# Designing a minibinder against a cyanobacterial TPR repeat protein

The binder covers a mostly helical surface of the tetratricopeptide TPR_2 repeat protein from Cyanobacteriota. Two helices and the short loop between them present aromatic and aliphatic side chains, interspersed with polar and acidic ones.

Target sequence: MDLNPANVRAWINQGVTFREMGLYDLAVENFDIAGIIGNSLHERIYAERGRAYHLRGDWNCAVADYQNALELLALQPNLINYQQKVQSWLDELLDPSKNFLD

The starting minibinder has 70 residues and four helices: MPSEEVEEVTSEIFEKIVGDEERQERIGRNITEEDRQRIEELFEALKRGEKSVEEVIEEITEILEEVLRR

Predicted starting complex, target first:
Amino acid sequence: MDLNPANVRAWINQGVTFREMGLYDLAVENFDIAGIIGNSLHERIYAERGRAYHLRGDWNCAVADYQNALELLALQPNLINYQQKVQSWLDELLDPSKNFLD
Amino acid sequence: MPSEEVEEVTSEIFEKIVGDEERQERIGRNITEEDRQRIEELFEALKRGEKSVEEVIEEITEILEEVLRR
Repeated sequence: MDLNPANVRAWINQGVTFREMGLYDLAVENFDIAGIIGNSLHERIYAERGRAYHLRGDWNCAVADYQNALELLALQPNLINYQQKVQSWLDELLDPSKNFLD
Repeated sequence: MPSEEVEEVTSEIFEKIVGDEERQERIGRNITEEDRQRIEELFEALKRGEKSVEEVIEEITEILEEVLRR
């Protein structure tokens, strides 16, 4: 197992790049790899994978990932800005006014 | 869980787009849900052993080139 945090961060960053391009399957695969090879940044891995699931339309997986991320972030008050961003993503998904169901 | 084959596919595709912000932006702007479903099916075929790493890389590359031509 590669314990170098830079390698974990590199896989996360590749995943984010793919997600921003709309390549959600590639993004999820990168986030999964980050989670297997590392023992750090799990709150970020969950949050960013949750966003990829959300945008792909896998809402149950997205909710589960967001909730896991927020649980870990609750233990890290120095990451309040990131916590608020992840909460806004979850709120967006759960907001019935988003015209997904209107 | 991800296999070495999945890792190789994602890395090879990333190498085709890294450093080319115009291609990245055009793909993001033009990709459709149908394109995403085709890519998803390729990863499923890879995981089931129905397609090789090389075949999946080539087919994803063709999908992205089609998107870029739009």

Every structure and binding outcome here is a prediction, with no laboratory measurement behind it. Each round makes several replacements in the running best, which at first is the starting design.

1. What does F14V+I27V+R36F do? Binder F14 lies against target Q14, T17 and F18, and I27 against target M21, while R36 rests on target Y24 and hydrogen-bonds to the target's G22 backbone. Computed binding goes down sharply, and the starting design stays. The variant has no reliable placement on the target. Smaller hydrophobic side chains and the loss of arginine may both contribute.

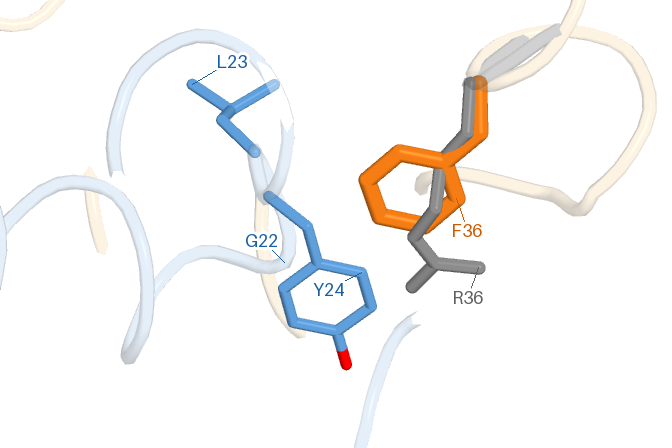
R36F, overlaid on the earlier pose, with the old side chain in gray, the new one in orange and target G22, L23 and Y24 in blue. Throughout, dashed lines are the polar contacts of just the one model drawn; only those that persist from model to model count as bonds in the text.

2. How does V18G+G28A+E33R+E40G fare? Binder V18 and E33 make no lasting contact, G28 grazes target M21, and E40 sits against target D25, hydrogen-bonding to it through the backbone. Computed binding goes up, making this the running best. A28 now packs against target M21, G18 and G40 brush target T17 and D25 respectively, and R33 stays free. Relief of acid-to-acid repulsion and the added packing plausibly outweigh the lost contacts, which include R36's bond to target G22.

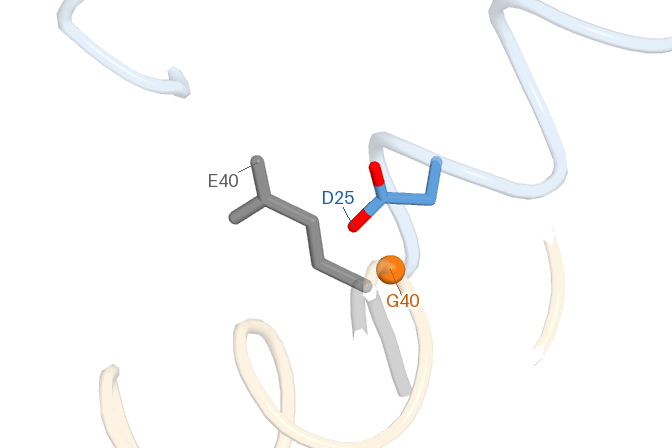
E40G beside target D25.

3. What follows from E7M+I17F? Binder E7 lies against target W11 and I33, and I17 against target M21. Computed binding goes up, and both replacements are carried forward. M7 keeps the same partners, while F17 only skims target M21. The contacts do not explain the gain, and this round cannot assign it to either replacement.

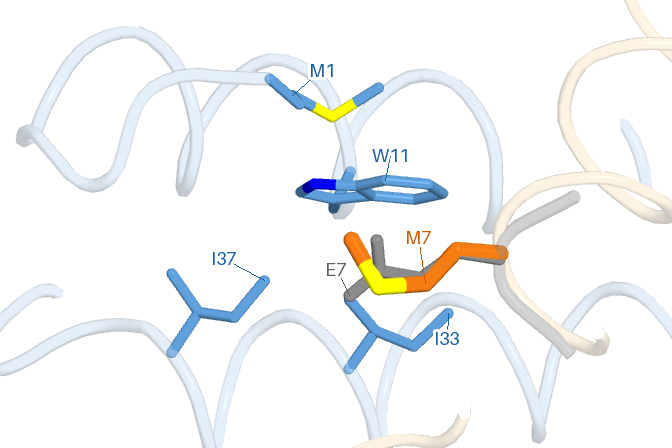
E7M among target M1, W11, I33 and I37.

4. Where does Q24Y+R36F lead? Binder Q24 touches target T17 and M21, and R36 touches target Y24. Computed binding goes down a long way, so neither is kept. Both new rings retain the old partners, and binder P2 picks up target I33. Since the packing survives, the cause may be chemical, such as the loss of arginine's charge and hydrogen-bond donors, though the tyrosine could also be responsible.

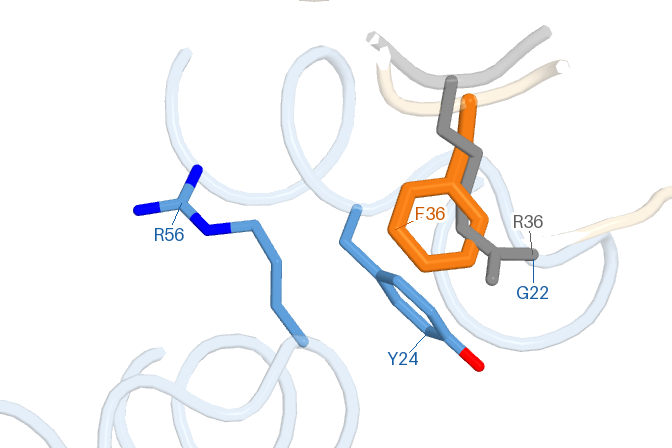
R36F with target G22, Y24 and R56.

5. What happens with T10L+F17L+R36H? Binder T10 rests on target L26, F17 grazes target M21, and R36 lies on target Y24. Computed binding goes down steeply, and the running best stands. L10 reaches target W11, L26, E29 and N30, L17 meets target M21, and H36 stays on target Y24. More contact need not help: leucine may crowd polar target groups, although losing R36 or F17 could also account for the fall.

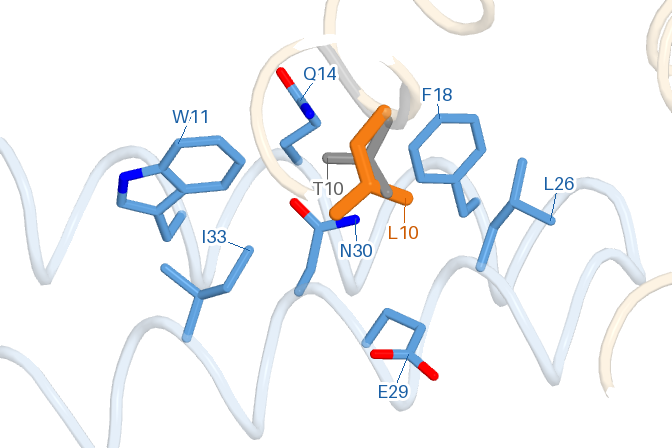
T10L amid target W11, Q14, F18, L26, E29, N30 and I33.

6. How does M7E+A28S compare? Binder M7 contacts target W11 and I33, and A28 contacts target M21. Computed binding is about level, and the running best stays. E7 keeps methionine's partners, while S28 holds target M21 and adds a hydrogen bond to the target's E20 backbone. Unless serine masks a loss, methionine at position 7 matters little, which points tentatively to I17F as the useful change in round 3.

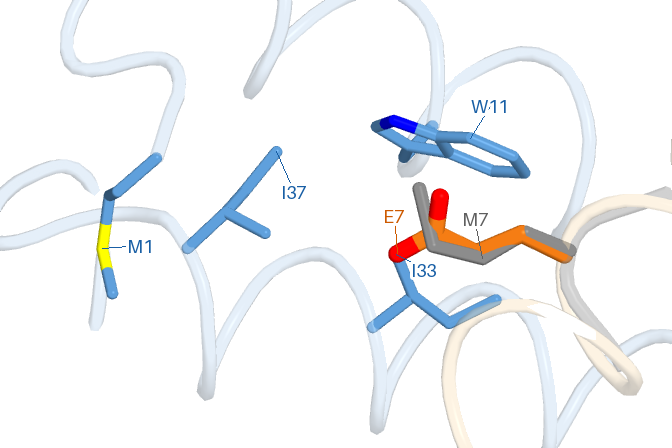
M7E with target M1, W11, I33 and I37.

7. What comes of S3L+G19Q+F43L? Binder S3 and G19 have no steady partners, while F43 lies against target L26 and E29. Computed binding goes up, and this variant becomes the running best. L3 covers target I33 and I36, L43 sits on target D25 and L26, and Q19 remains free. Binder I39 also meets target L26, though E44 approaches the like-charged target E29. Added hydrophobic packing is a likely reason, but no single replacement can be credited.

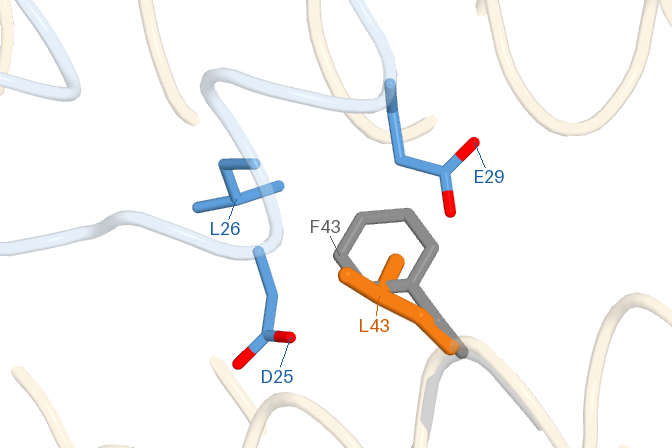
F43L next to target D25, L26 and E29.

8. What is the effect of T10F+L43N? Binder T10 touches target L26, and L43 touches target D25 and L26. Computed binding goes down heavily, and the pair is dropped. F10 spreads over target W11, F18, L26, E29 and I33, and N43 hydrogen-bonds to target E29, while binder L3, V6 and I27 lose contacts. The ring may wedge the surfaces apart, and asparagine may cover target L26 poorly.

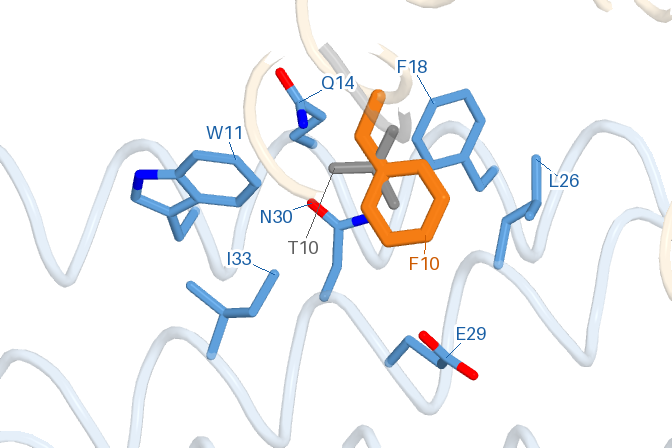
T10F surrounded by target W11, Q14, F18, L26, E29, N30 and I33.

9. How does the design respond to R36W+L43Y? Binder R36 leans on target Y24, and L43 on target D25 and L26. Computed binding goes down, leaving the running best in place. W36 contacts target Y24 and R56, and Y43 contacts target L26 and E29. Binder L3 leaves target I33 and T10 leaves target L26, suggesting that the bulkier rings shift the binder at the first helix's expense.

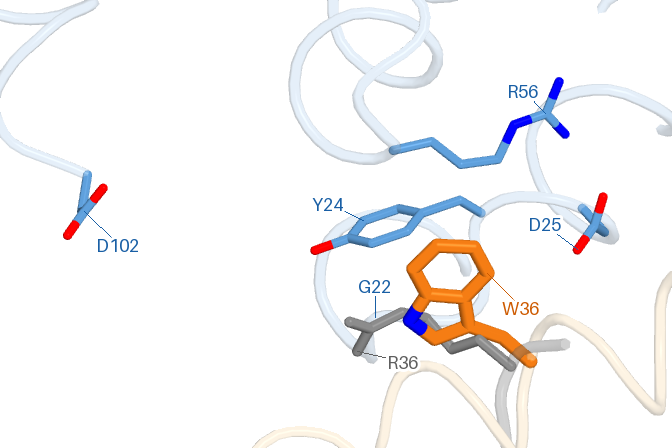
R36W near target G22, Y24, D25, R56 and D102.

10. What about I13V+F17P+I27V+R36I? Binder I13 meets target F18, F17 skims target M21, I27 spans target M21 and L23, and R36 meets target Y24. Computed binding goes down by a wide margin, and nothing is kept. No dependable bound arrangement emerges. Proline, lacking a backbone NH, may disturb the first helix, while the other replacements trim hydrophobic side chains and remove the arginine.

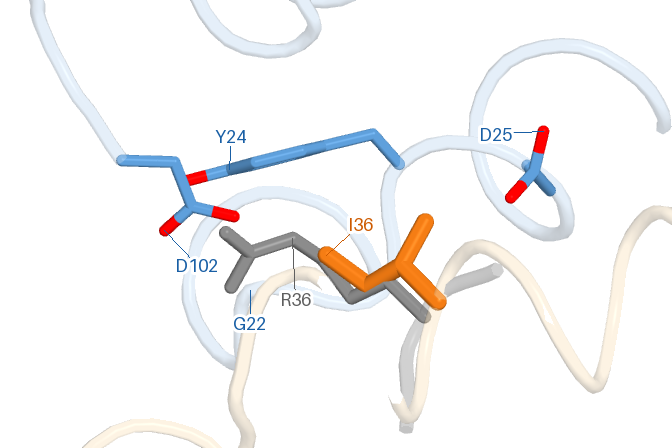
R36I, overlaid on the earlier pose, with target G22, Y24, D25 and D102.

11. What does T10S+V53A bring? Binder T10 packs against target L26, and V53 has no regular target partner. Computed binding holds roughly steady, so the running best remains. S10 hydrogen-bonds to target Q14 and N30, and A53 stays free. Binder I27 loses target L23 and I39 loses target L26, so the polar gains may simply offset lost packing.

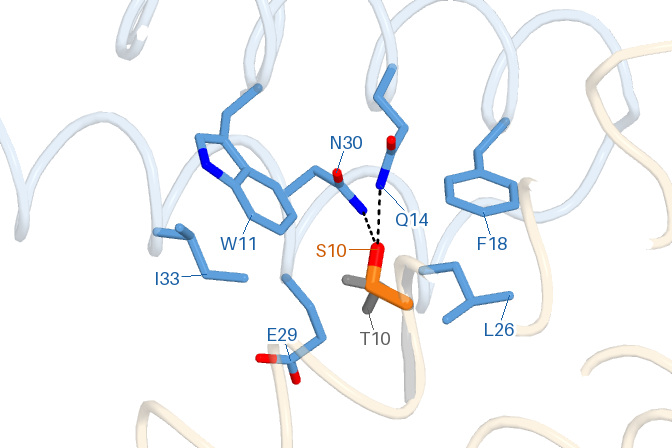
T10S with target W11, Q14, F18, L26, E29, N30 and I33.

12. How does M1S+I13E+F14S+R36Y turn out? Binder M1 brushes target E29, D32, I33 and I36. I13 rests on target F18, F14 on target Q14, T17 and F18, and R36 on target Y24. Computed binding goes down sharply, and the variant is discarded. Its position on the target is uncertain. Glutamate and serine are probably poor cover for the target's F18 ring, and the missing arginine may add to the cost.

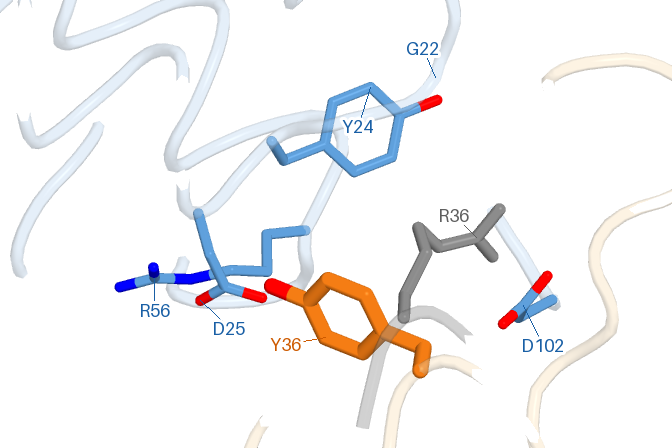
R36Y, laid onto the earlier pose, near target G22, Y24, D25, R56 and D102.

13. What results from V6L+T10S+S11T+Q24A? Binder V6 touches target E29, T10 touches target L26, S11 grazes target W11 and Q14, and Q24 meets target T17 and M21. Computed binding scarcely moves, and the running best is retained. L6 and T11 keep the old contacts, S10 bonds to target Q14 and N30, and A24 holds only target M21. The glutamine at position 24 appears dispensable in this combination.

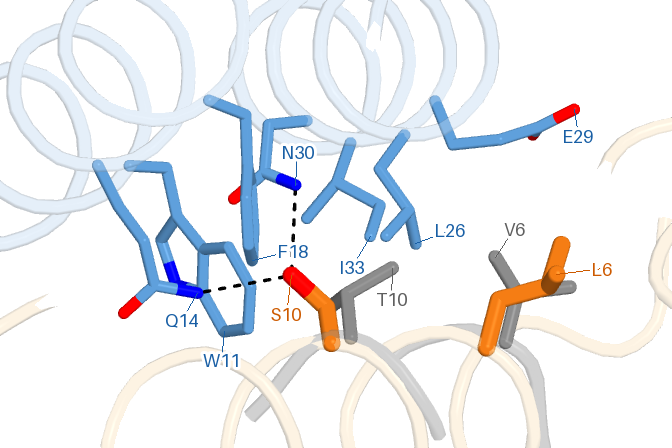
T10S+V6L among target W11, Q14, F18, L26, E29, N30 and I33.

14. Where does R36M+K47E leave the design? Binder R36 lies on target Y24, and K47 forms a salt bridge with target E29. Computed binding goes down greatly, and neither replacement is adopted. The complex cannot be modelled with confidence. Removing positive charges and putting an acid opposite target E29 probably sets up repulsion from this acidic stretch.

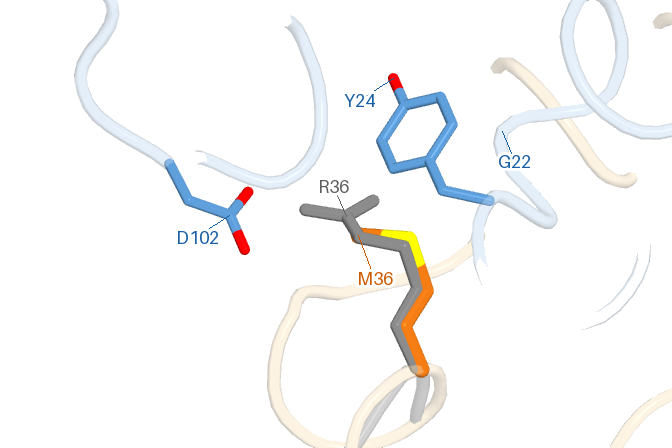
R36M, superimposed on the earlier pose, with target G22, Y24 and D102.

15. How does A28I+R33W+G40R play out? Binder A28 contacts target M21, R33 has no steady partner, and G40 skims target D25. Computed binding is essentially unchanged, as is the running best. I28 packs against target M21 and G22 and bonds backbone to backbone with the former, while W33 stays free. R40 forms a salt bridge with target D25 but also nears the positive target R56. That repulsion, with packing lost by binder T10, Q24 and I27, may cancel the gains.

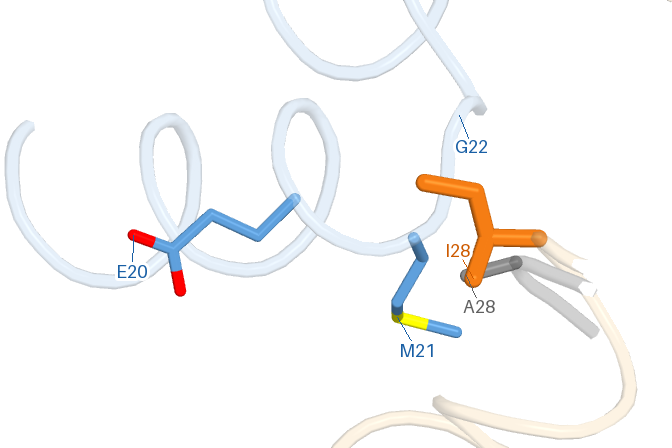
A28I beside target E20, M21 and G22.

16. What does L3D+I31T+R36H do? Binder L3 covers target I33 and I36, I31 covers target L23, and R36 rests on target Y24. Computed binding goes down, and the set is left behind. D3 has no lasting contact, T31 merely brushes target M21 and L23, and H36 skims target G22, Y24 and D25. Looser packing at these sites is the likely cost, even though binder P2 picks up target I36 and I37.

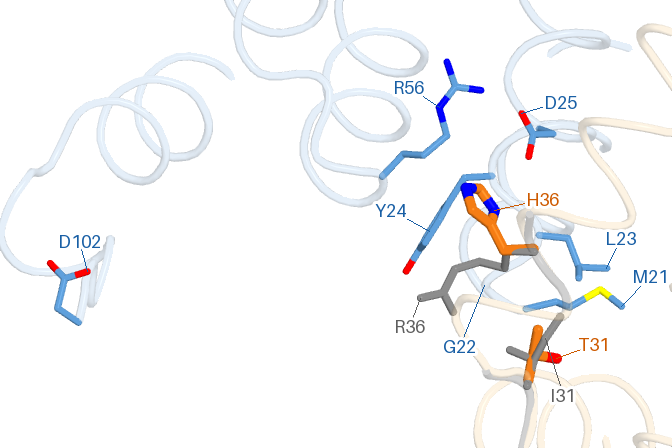
R36H+I31T with target M21, G22, L23, Y24, D25, R56 and D102.

17. What follows from M1N+T10S+R33E? Binder M1 lightly touches target E29, D32, I33 and I36, T10 sits on target L26, and R33 is free. Computed binding stays about where it is, and nothing is carried forward. N1 and E33 have no steady partners, and S10 again bonds to target Q14 and N30. R36 regains its bond to target G22, while binder L3, I27 and I39 lose contacts, apparently an even trade.

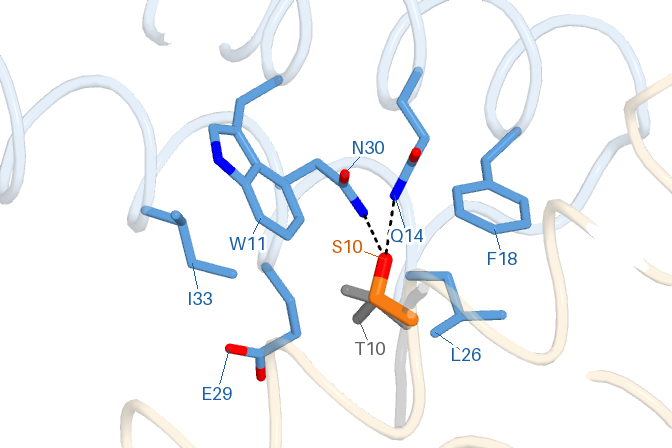
T10S near target W11, Q14, F18, L26, E29, N30 and I33.

18. How does I27V+K47R fare? Binder I27 lies against target M21 and L23, and K47 pairs with target E29. There is no clear change in computed binding, so the running best stands. V27 keeps the same partners and R47 keeps the salt bridge, which probably explains the tolerance. I27V alone is therefore unlikely to account for rounds 1 and 10.

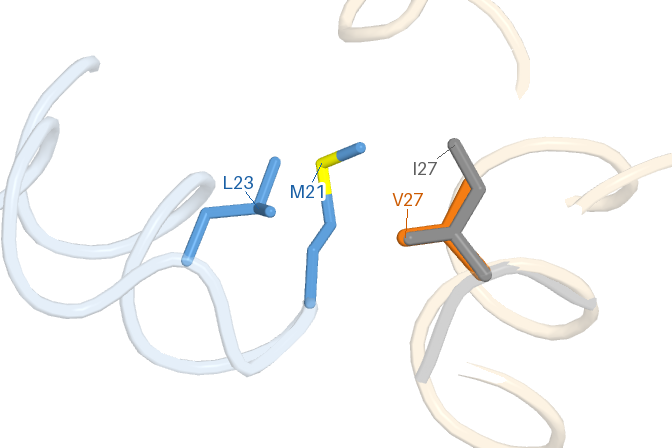
I27V beside target M21 and L23.

19. What happens with L3I+T10S+S11T+A28S? Binder L3 meets target I33 and I36, T10 meets target L26, S11 grazes target W11 and Q14, and A28 meets target M21. Computed binding comes out much the same, and the running best stays. I3 keeps only target I36, and T11 still grazes its neighbours. S10 bonds to target Q14 and N30, and S28 to the backbone of target E20 and M21. These bonds may just balance the packing lost at binder positions 3, 27 and 39.

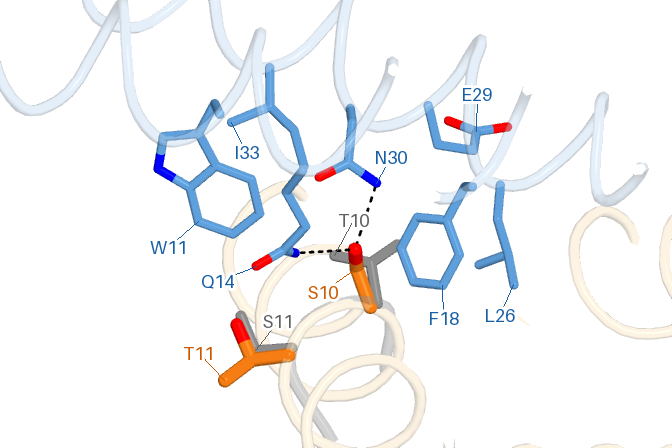
T10S+S11T with target W11, Q14, F18, L26, E29, N30 and I33.

The overall best is the design from round 7, whose computed binding is far above that of the start. It carries S3L+E7M+I17F+V18G+G19Q+G28A+E33R+E40G+F43L, accumulated in rounds 2, 3 and 7.

Final sequence: MPLEEVMEVTSEIFEKFGQDEERQERIARNITREDRQRIGELLEALKRGEKSVEEVIEEITEILEEVLRR

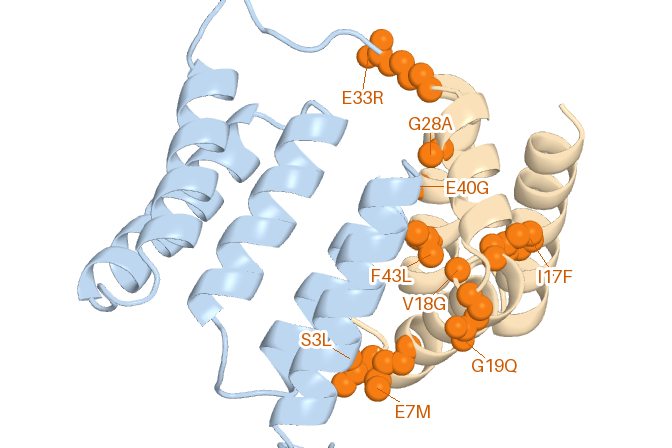
The whole final complex, with the target in pale blue, the binder in pale orange and the side chains that differ from the start as orange spheres.

The predictions favor a binder that covers the target's hydrophobic patches. Binder L3 and M7 lie over the patch formed by target W11, I33 and I36, and binder I13 and F14 cover target F18. Binder I27, A28, I31 and L64 gather around target M21 and L23, while binder I39 and L43 meet target L26. Nonpolar side chains suit these sites, although position 7 also accepts glutamate and position 28 serine. Phenylalanine at binder position 17 may be worth keeping despite its light contact. Position 10 appears to need a small side chain, threonine or serine.

Along the acidic stretch around target D25 and E29, the predictions favor lysine or arginine at binder position 47, a non-acidic residue at 40, and arginine at 36 against target Y24. Computed binding goes down in every round that replaces R36, although that replacement never comes alone. With the same caution about combined changes, the features to avoid in the binder are bulk at position 10, proline in the first helix, polar or charged residues at 3, 13, 14, 31 and 43, and added acids facing target D25 or E29.